Engineer: The target is a helix-turn-helix domain-containing protein from Xanthomonas: MTTIETTMYTLGQIARAVYPQGDIPNAILDTLLTRPAAGLGMLADAAPAHAMRRTPDKHGDYDKLVGSLPADLTNGPIPVTNQGPFWTGWYHYMTALDRSKKWGPEQLARAGTLLFGDRWQSDLARALGVDDRRVRQWLSGDRKPPAGVWADIAGLLRQRQQEGLALLREMDAAD

The starting nanobody, numbered sequentially along its chain, is: DVQLQASGGGSVQAGGSLRLSCVASQNIEIFARLGWYRQVPGSQRERVALIKGDSTEYAGSVEGRFTISRDNAKNSIYLQMNNLKPEDSAVYYCRAEGFRSYWGQGTQVTVSS

Folding the sequences together gives this model.
């Protein structure tokens, strides 16, 4: 993965953070896709008008994302072949935000039970590479799982599904 | 981090001119607002000139005499100061404002009667 691909991915996330309803003006969008530095400046100008979207959380998202950009951010022009990662970042941000809003202790317990059965907490913690205490904190509601944890859980569920389908295919083929 | 290096200050007689420069360590197009501020000891900094998008704004006390400009290729911001008056004496600071904001370290302008 190239530096330009990572930069465009991050810009997509920043753009979605500034425009969570997806109502980004075409002029800003076109600039972001082709001239990243200028596009970032346009987003920075627009961000205060959209700050009504419950900052500090939104402000914290901007700060971390902007801090991950290269110090010598290019102003392109960015060829079409490198513009795709922008859209990946745009939609990834929306998906992560939606998961963090909708998914809580009940969904965690459901996923854990589907994956590991009755004593799922320790097994899920091991599968995620975290301490058991962290899973208990998520289950009690004392802490919210980071968005990346939900992506990992989804991966575990997909893997279980794929393994099940593979076994069924083997059983069918024995006939 | 972005570094802003201000320069071009000095001593000049009233009626004279100076051109201030501010060089950024990286692309200034990432900023929403670029400006010059000045401060007299014991007072708060005041905005003198601002570029926001395609428009410029000036403090009333300097309008018609000062011109802010930028050169994106040189990562630079300028303040052309004409018909200087003793009350223009101050430390002048450039500022770049975006998702993060930065100040230059300042350059002294002294206007003698």
């Amino acid at each position: 993965m190239t530096t330009i691909e990572t930069t465009m991915y991050t810009l997509g996330q920043i753009a979605r953070a500034v425009y969570p309803q997806g109502d980004i003006p075409n002029a800003i969008l076109d600039t972001l896709l082709t001239r990243p530095a200028a596009g970032l400046g346009m987003l920075a100008d627009a961000a205060p008008a959209h700050a009504m979207r419950r900052t500090p959380d939104k402000h914290g998202d901007y700060d971390k994302l902007v801090g991950s950009l290269p110090a010598d951010l290019t102003n392109g022009p960015i060829p079409v072949t490198n513009q795709g990662p922008f859209w990946t970042g745009w939609y990834h941000y929306m998906t992560a935000l939606d998961r963090s809003k909708k998914w809580g202790p009940e969904q965690l317990a459901r996923a854990g039970t589907l994956l590991f059965g009755d004593r799922w907490q320790s097994d899920l913690a091991r599968a995620l590479g975290v301490d058991d205490r962290r899973v208990r904190q998520w289950l009690s509601g004392d802490r919210k799982p980071p968005a990346g944890v939900w992506a990992d859980i989804a991966g575990l569920l997909r893997q279980r599904q794929q393994e099940g389908l593979a076994l069924l295919r083997e059983m069918d083929a024995a006939d | 981090d972005v570094q802003l290096q201000a320069s071009g200050g000095g001593s000049v007689q009233a009626g004279g001119s100076l051109r201030l420069s501010c060089v950024a360590s990286q692309n200034i197009e990432i900023f929403a607002r670029l400006g010059w501020y000045r401060q007299v000891p014991g007072s708060q900094r005041e905005r003198v000139a601002l570029i926001k998008g395609d428009s410029t704004e000036y403090a009333g006390s300097v309008e018609g005499r000062f011109t802010i400009s930028r050169d994106n290729a040189k990562n630079s911001i300028y303040l052309q100061m004409n018909n200087l008056k003793p009350e223009d004496s101050a430390v002048y600071y450039c500022r770049a404002e975006g998702f993060r904001s930065y100040w230059g370290q300042g350059t002294q302008v002294t206007v003698s009667s």

Analyst: All structures and binding outcomes here are computed predictions, not measurements.

Engineer: True or false: with F99W in the binder's CDR3, the variant and its parent, the starting design, bind about equally?

Analyst: False; predicted binding is far worse. F99 sits among target I14, V18, L40, L43, A44, A47, Y62 and V66. The variant has no reliable pose, which suggests that tryptophan's larger ring fits this hydrophobic pocket poorly.

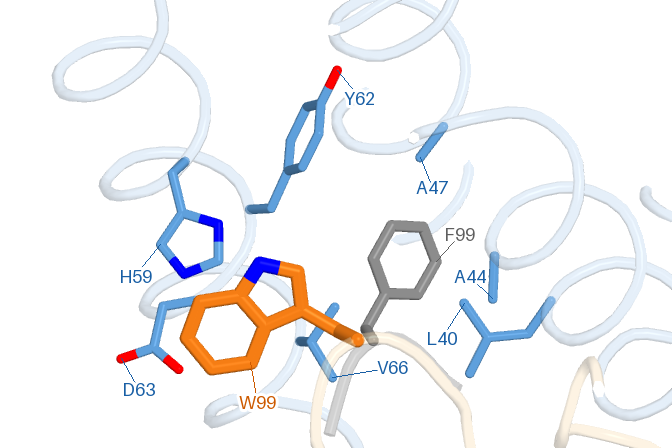
F99W overlaid on the parent's pose near target L40, Y62 and V66, with the old side chain gray, the new one orange and target residues blue. These views use one predicted model apiece and draw its polar contacts as dashes; the text counts only contacts that most of the models share.

Engineer: Would a variant with I30V and F31P in CDR1, plus F99K, outcompete the parent?

Analyst: No, it is predicted to lose badly, and its placement is uncertain. In the parent, I30 rests against target A37 and L40, while F31 grazes target G41. Burying lysine's charge in the pocket is a plausible cost, though either CDR1 edit could contribute.

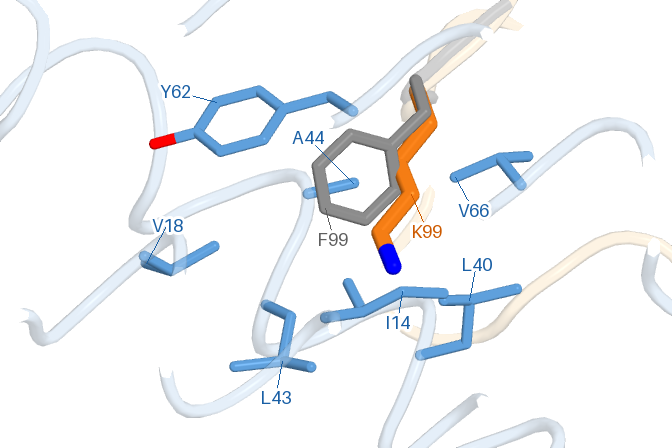
F99K overlaid on the parent's pose, among target I14, V18, Y62 and V66.

Engineer: Up, down or flat: binding after E29L, G98D and F99Y?

Analyst: Far down in the prediction, with no dependable pose. Binder E29 originally touches target A37 and A38 and hydrogen-bonds to target N75, while binder G98 skims target A44. Aspartate and tyrosine may bring unwelcome polar groups to the pocket, but no edit is isolated.

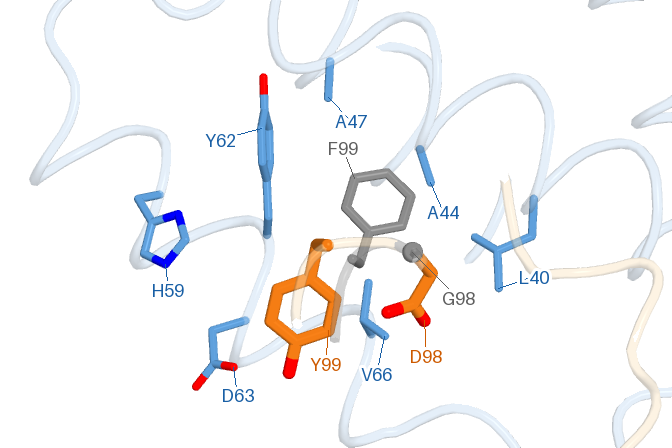
F99Y and G98D overlaid on the parent's pose, near target L40, A44 and Y62.

Engineer: Is the variant with only E29Q a tighter or looser binder than the parent?

Analyst: Much looser, as modelled, and it cannot be placed reliably. Glutamine drops the charge but keeps the size and could still hydrogen-bond to target N75, so the contacts don't explain a loss this large.

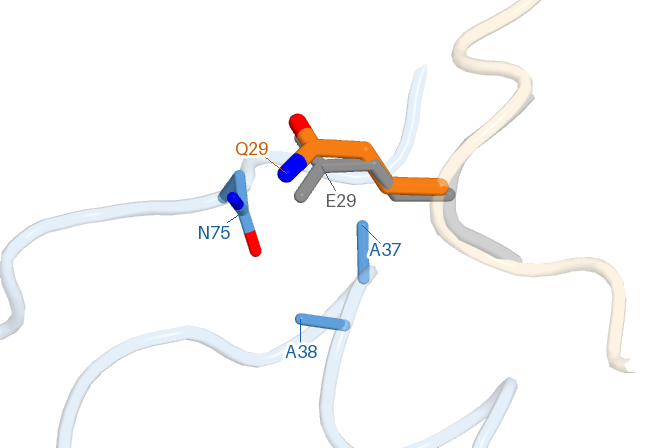
E29Q overlaid on the parent's pose, beside target A37, A38 and N75.

Engineer: Can you tell me whether binding gets worse or better with E29Y, F31L, K52T and G98I?

Analyst: Far worse, the prediction says. Binder K52, in CDR2, only brushes target D45, and binder F31 and G98 are similarly peripheral. Tyrosine replaces the most engaged residue, E29, and might crowd target A37, but without a credible pose the cause stays open.

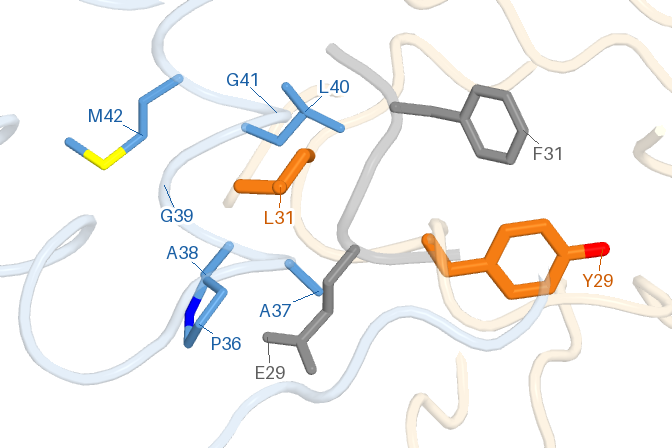
F31L and E29Y overlaid on the parent's pose, near target A37, A38 and G41.

Engineer: Would the nanobody bind better or worse after E29R?

Analyst: It is expected to bind far worse, with no clear pose. Arginine is longer than glutamate and oppositely charged, and may suit the surface at target A37, A38 and N75 poorly. The starting design remains the parent.

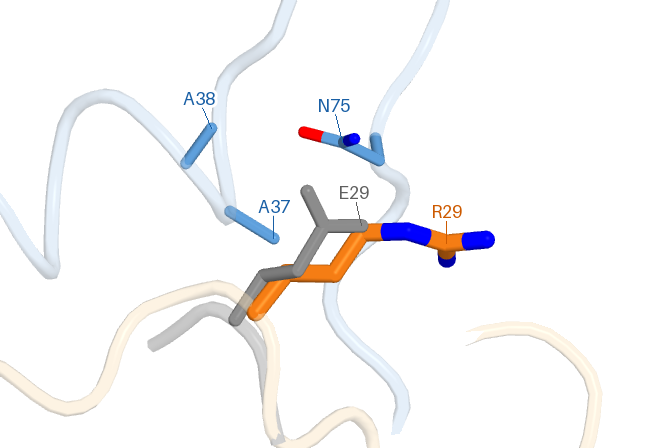
E29R overlaid on the parent's pose, beside target A37, A38 and N75.

Engineer: True or false: a variant with E29L, A32S, R33K and S101D binds about as well as the parent?

Analyst: False; it is predicted to bind better. L29 lies against target A37 and N75, giving up glutamate's hydrogen bond. S32 keeps alanine's contact with target D45 but loses target A44. Neither R33 nor K33 makes a lasting contact, while D101 hydrogen-bonds to target H50, where serine had no steady partner. Leucine's nonpolar packing or that new bond may help, but the edits can't be separated. All four carry forward into the new parent.

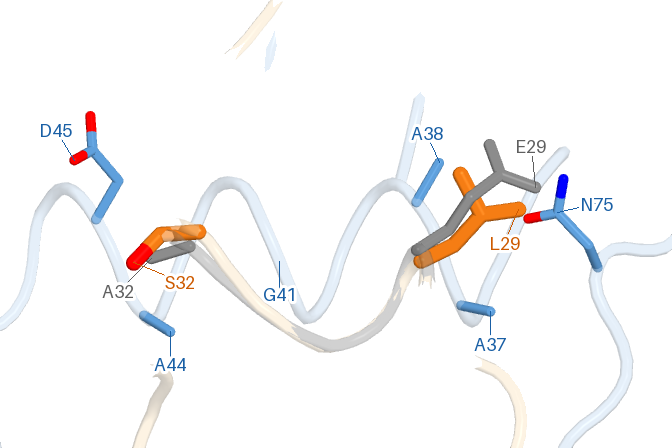
E29L and A32S with target A37, A44, D45 and N75.

Engineer: Would a variant with Q26V, S32Y and K52Y outcompete this parent?

Analyst: No, it is predicted to lose by a wide margin. Binder Q26 touches target A71, while binder S32 and, faintly, K52 meet target D45. Two tyrosines might overcrowd that aspartate, although there is no trustworthy pose to show it.

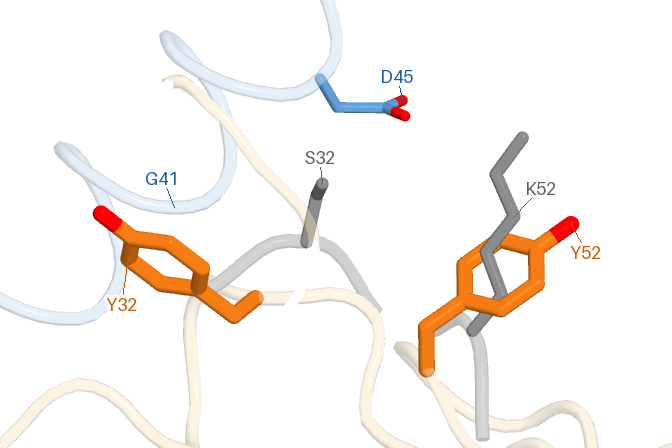
S32Y and K52Y overlaid on the parent's pose, near target G41 and D45.

Engineer: Does binding go up, down or stay flat after L29M, G98V and R100K?

Analyst: Sharply down, as computed, with the pose unresolved. The parent's R100 lies against target R53 and forms a salt bridge and a backbone hydrogen bond with target D63. Lysine keeps the charge but may miss that geometry. Replacing L29, or enlarging G98 beside target A44 and H50, could also matter.

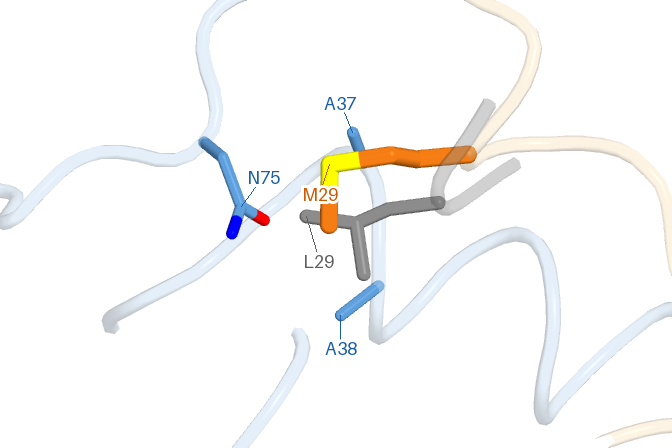
L29M beside target A37, A38 and N75.

Engineer: Relative to the parent, is the S32P variant tighter or looser?

Analyst: Tighter, by prediction. Serine touches only target D45, whereas proline meets target G41, A44 and D45. Binder Q26 also gains a hydrogen bond to the backbone of target L73. Proline's compact ring probably suits this helix face, where glycine and alanine leave room, and it may stiffen CDR1. S32P joins the parent.

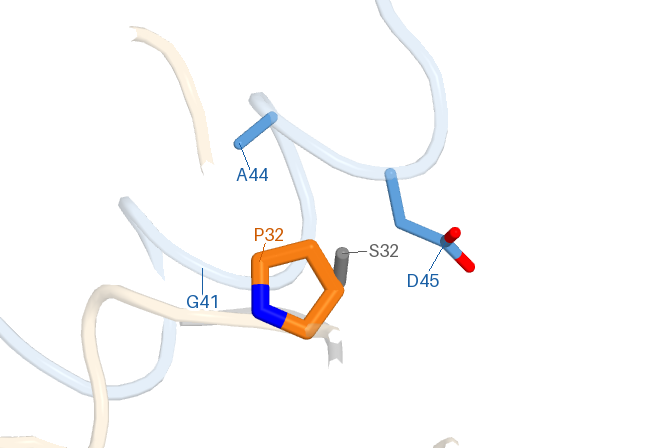
S32P with target G41, A44 and D45.

Engineer: Does binding get worse or better with N27V, I30L and F99E?

Analyst: Predicted binding gets far worse, and no convincing pose emerges. Binder N27 touches target A37 and hydrogen-bonds to the backbone of target L73. Valine has no polar side chain, and leucine alters the shape facing target A37 and L40. A charge in F99's pocket is a likely liability, though not isolated here.

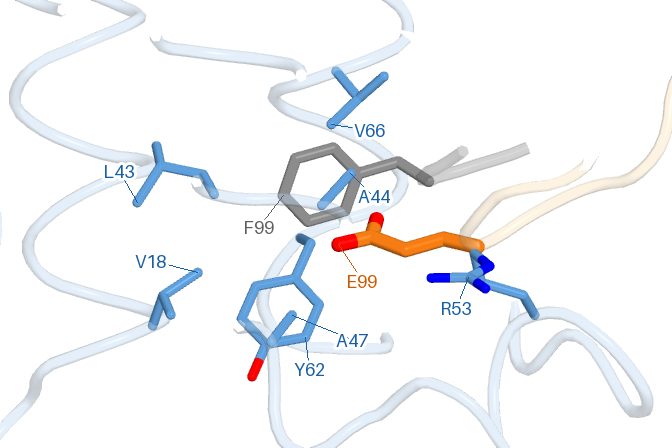
F99E overlaid on the parent's pose, among target V18, L43, Y62 and V66.

Engineer: Would it bind better or worse after K33R?

Analyst: Neither; predicted binding is similar. Arginine forms a salt bridge with target D45, where lysine has no steady contact. Perhaps the cost of shedding water offsets the attraction. The parent keeps K33.

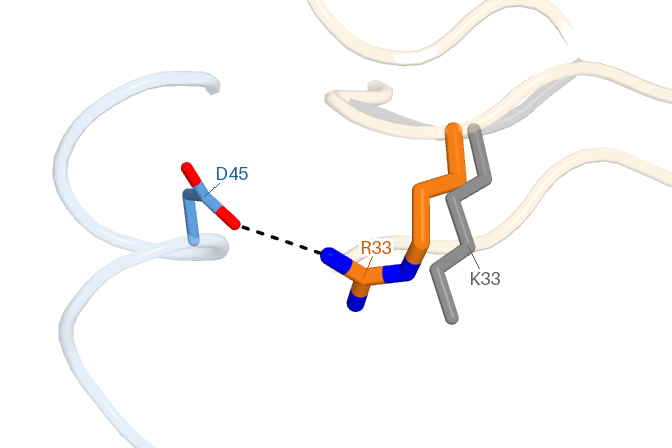
K33R with target D45.

Engineer: True or false: the N27F variant and the parent bind about equally?

Analyst: False; the variant is modelled as far weaker, with no settled pose. Phenylalanine's ring cannot hydrogen-bond to the backbone of target L73 as an amide can, and may be too bulky beside target A37.

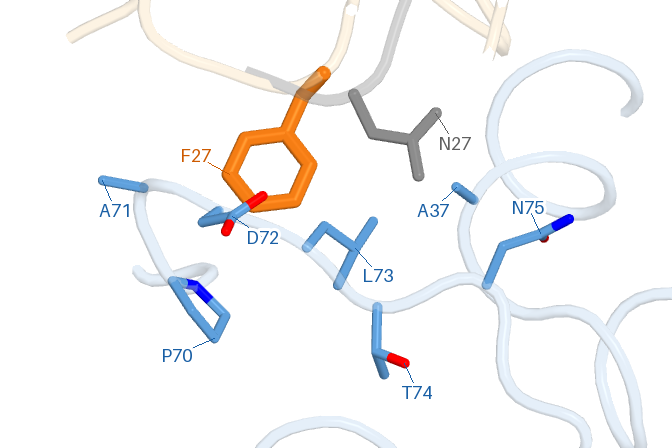
N27F overlaid on the parent's pose, near target A37, D72 and L73.

Engineer: Would a variant with K33R, K52H and G98I outcompete the parent?

Analyst: Yes, it is predicted to. R33 forms a salt bridge with target D45 and H52 hydrogen-bonds to it, where neither lysine held a contact. I98 covers target L40 and A44, while glycine only skimmed the latter. Elsewhere, binder Q26 trades a backbone hydrogen bond from target A71 to D72, binder N27 packs against target L73, and the binder's framework N75 hydrogen-bonds to target D72. Binder F99 loses touch with target L40 and L43.

Since K33R alone changes little, the gain probably needs at least one of the other edits. All three enter the parent.

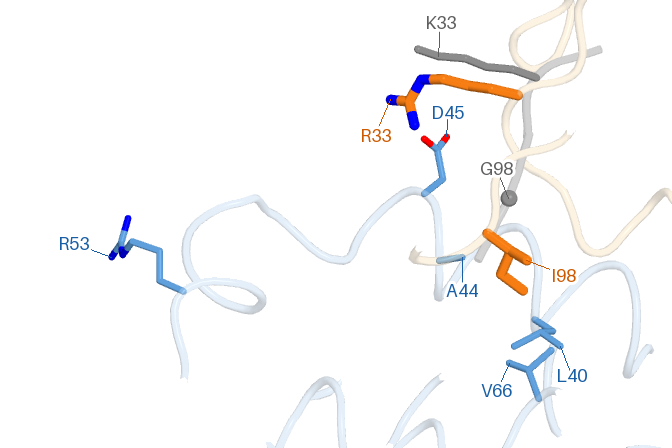
G98I and K33R with target L40, A44 and D45.

Engineer: Up, down or flat after I98M?

Analyst: Flat, as predicted. Methionine keeps target L40 and A44 and also reaches target V66, but binder F99 loses target M52 and binder R100 loses target D63. These shifts may cancel out. The parent keeps I98.

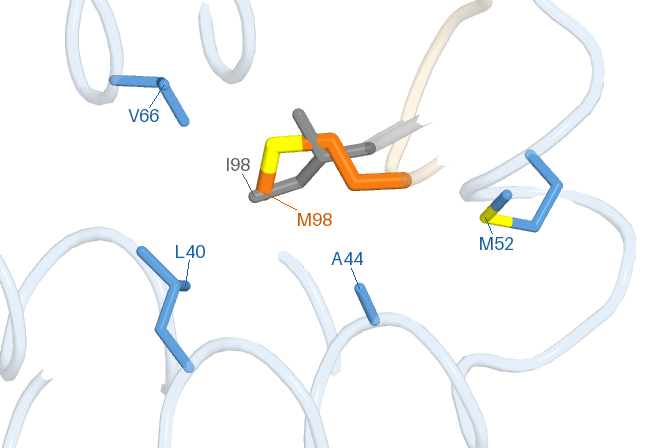
I98M with target L40, A44, M52 and V66.

Engineer: Is a variant with L29Q, F99L and R100S tighter or looser than the parent?

Analyst: Far looser in the model, with doubtful placement. Glutamine puts a polar group by target A37, leucine may underfill the pocket that F99 occupies, and serine may fall short of target D63. Any of these could contribute.

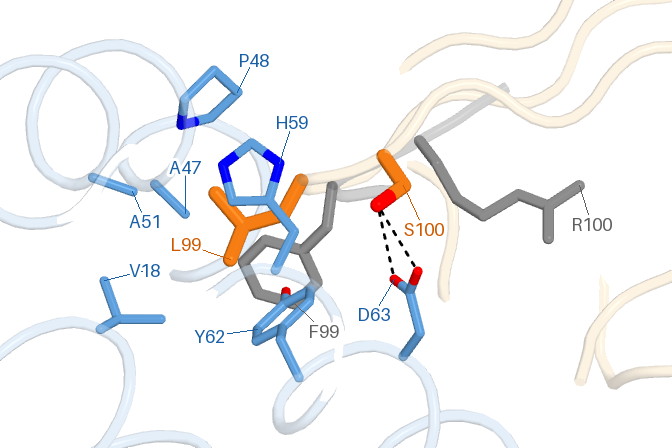
F99L and R100S with target V18, A47, Y62 and D63.

Engineer: Can you tell me whether H52K makes binding worse or better?

Analyst: Far worse, according to the prediction. Histidine's hydrogen bond to target D45 disappears, and lysine finds no stable partner despite its complementary charge. This single edit shows that H52 matters in the current parent, perhaps because its ring holds a donor in place. Earlier parents carry lysine, so the lost bond may not explain the whole drop.

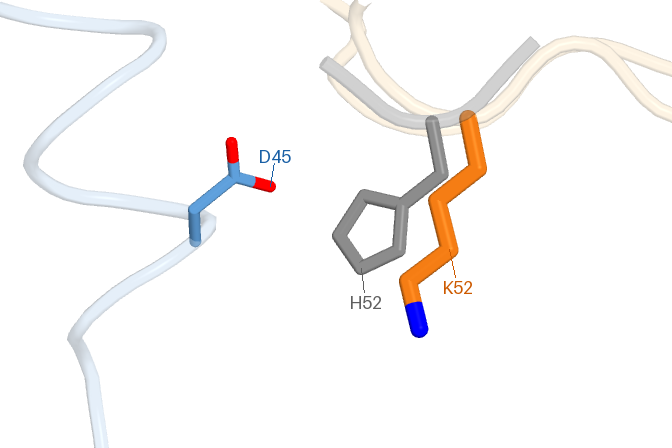
H52K with target D45.

Engineer: Would the nanobody bind better or worse after N27V, H52S and R100N?

Analyst: Much worse, as computed, and its pose is unreliable. The edits replace the binder's partners for target L73, D45 and D63, respectively. Valine lacks asparagine's amide and the other two replacements are shorter, so several contacts may weaken together. The parent stays.

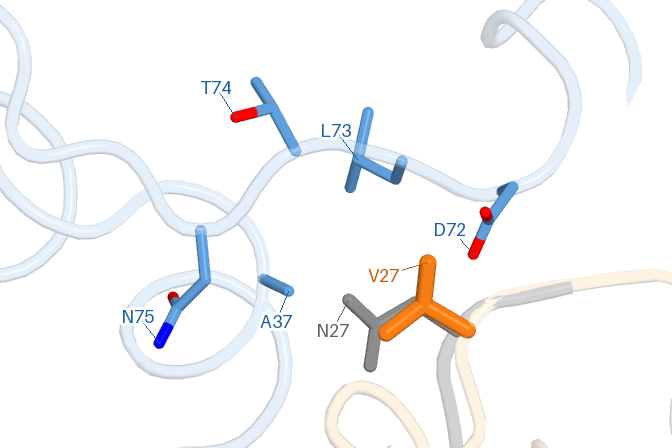
N27V overlaid on the parent's pose, near target A37, D72 and L73.

Engineer: Which design is best overall?

Analyst: The last parent, with E29L, A32P, K52H, G98I and S101D relative to the start, and position 33 back to arginine. It is predicted to bind far better than the starting design, with a confidently modelled interface.

Its sequence is: DVQLQASGGGSVQAGGSLRLSCVASQNILIFPRLGWYRQVPGSQRERVALIHGDSTEYAGSVEGRFTISRDNAKNSIYLQMNNLKPEDSAVYYCRAEIFRDYWGQGTQVTVSS

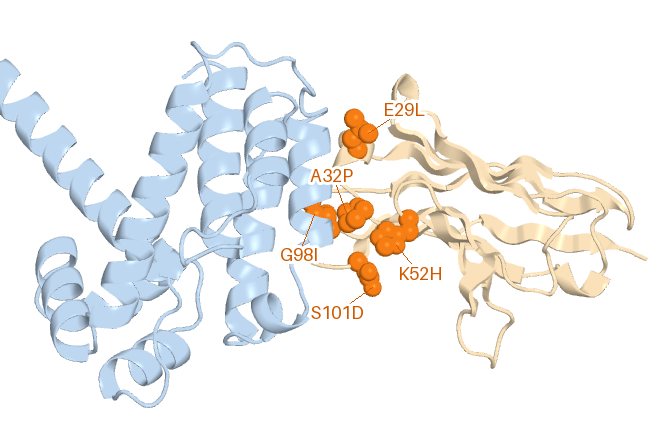
The whole final complex, with the target pale blue, the binder pale orange and side chains that differ from the start as orange spheres.

Engineer: What does this target want from a binder?

Analyst: In CDR3, the predictions favor phenylalanine at 99, in the pocket of target I14, V18, A44, M52, Y62 and V66. Beside it, isoleucine or methionine at 98 covers target L40 and A44, and binder R100 meets target D63.

In CDR1, they favor polar Q26 and N27 against the backbone of the target loop around L73, nonpolar L29 and I30 around target A37, and proline at 32 against target A44 and D45. That aspartate also takes a hydrogen bond from binder H52 and a salt bridge from binder R33, though the bridge alone brings no clear predicted gain. Single edits support binder N27, P32, H52 and F99; the case for Q26, L29, I30, R100 and D101 rests on contacts and combined edits.

The predictions disfavor tryptophan at binder position 99, phenylalanine at 27, glutamine or arginine at 29, and a return to lysine at 52. Every variant that replaces F99 is predicted to bind far worse, whether the substitute is larger, smaller or charged, although most carry other edits too.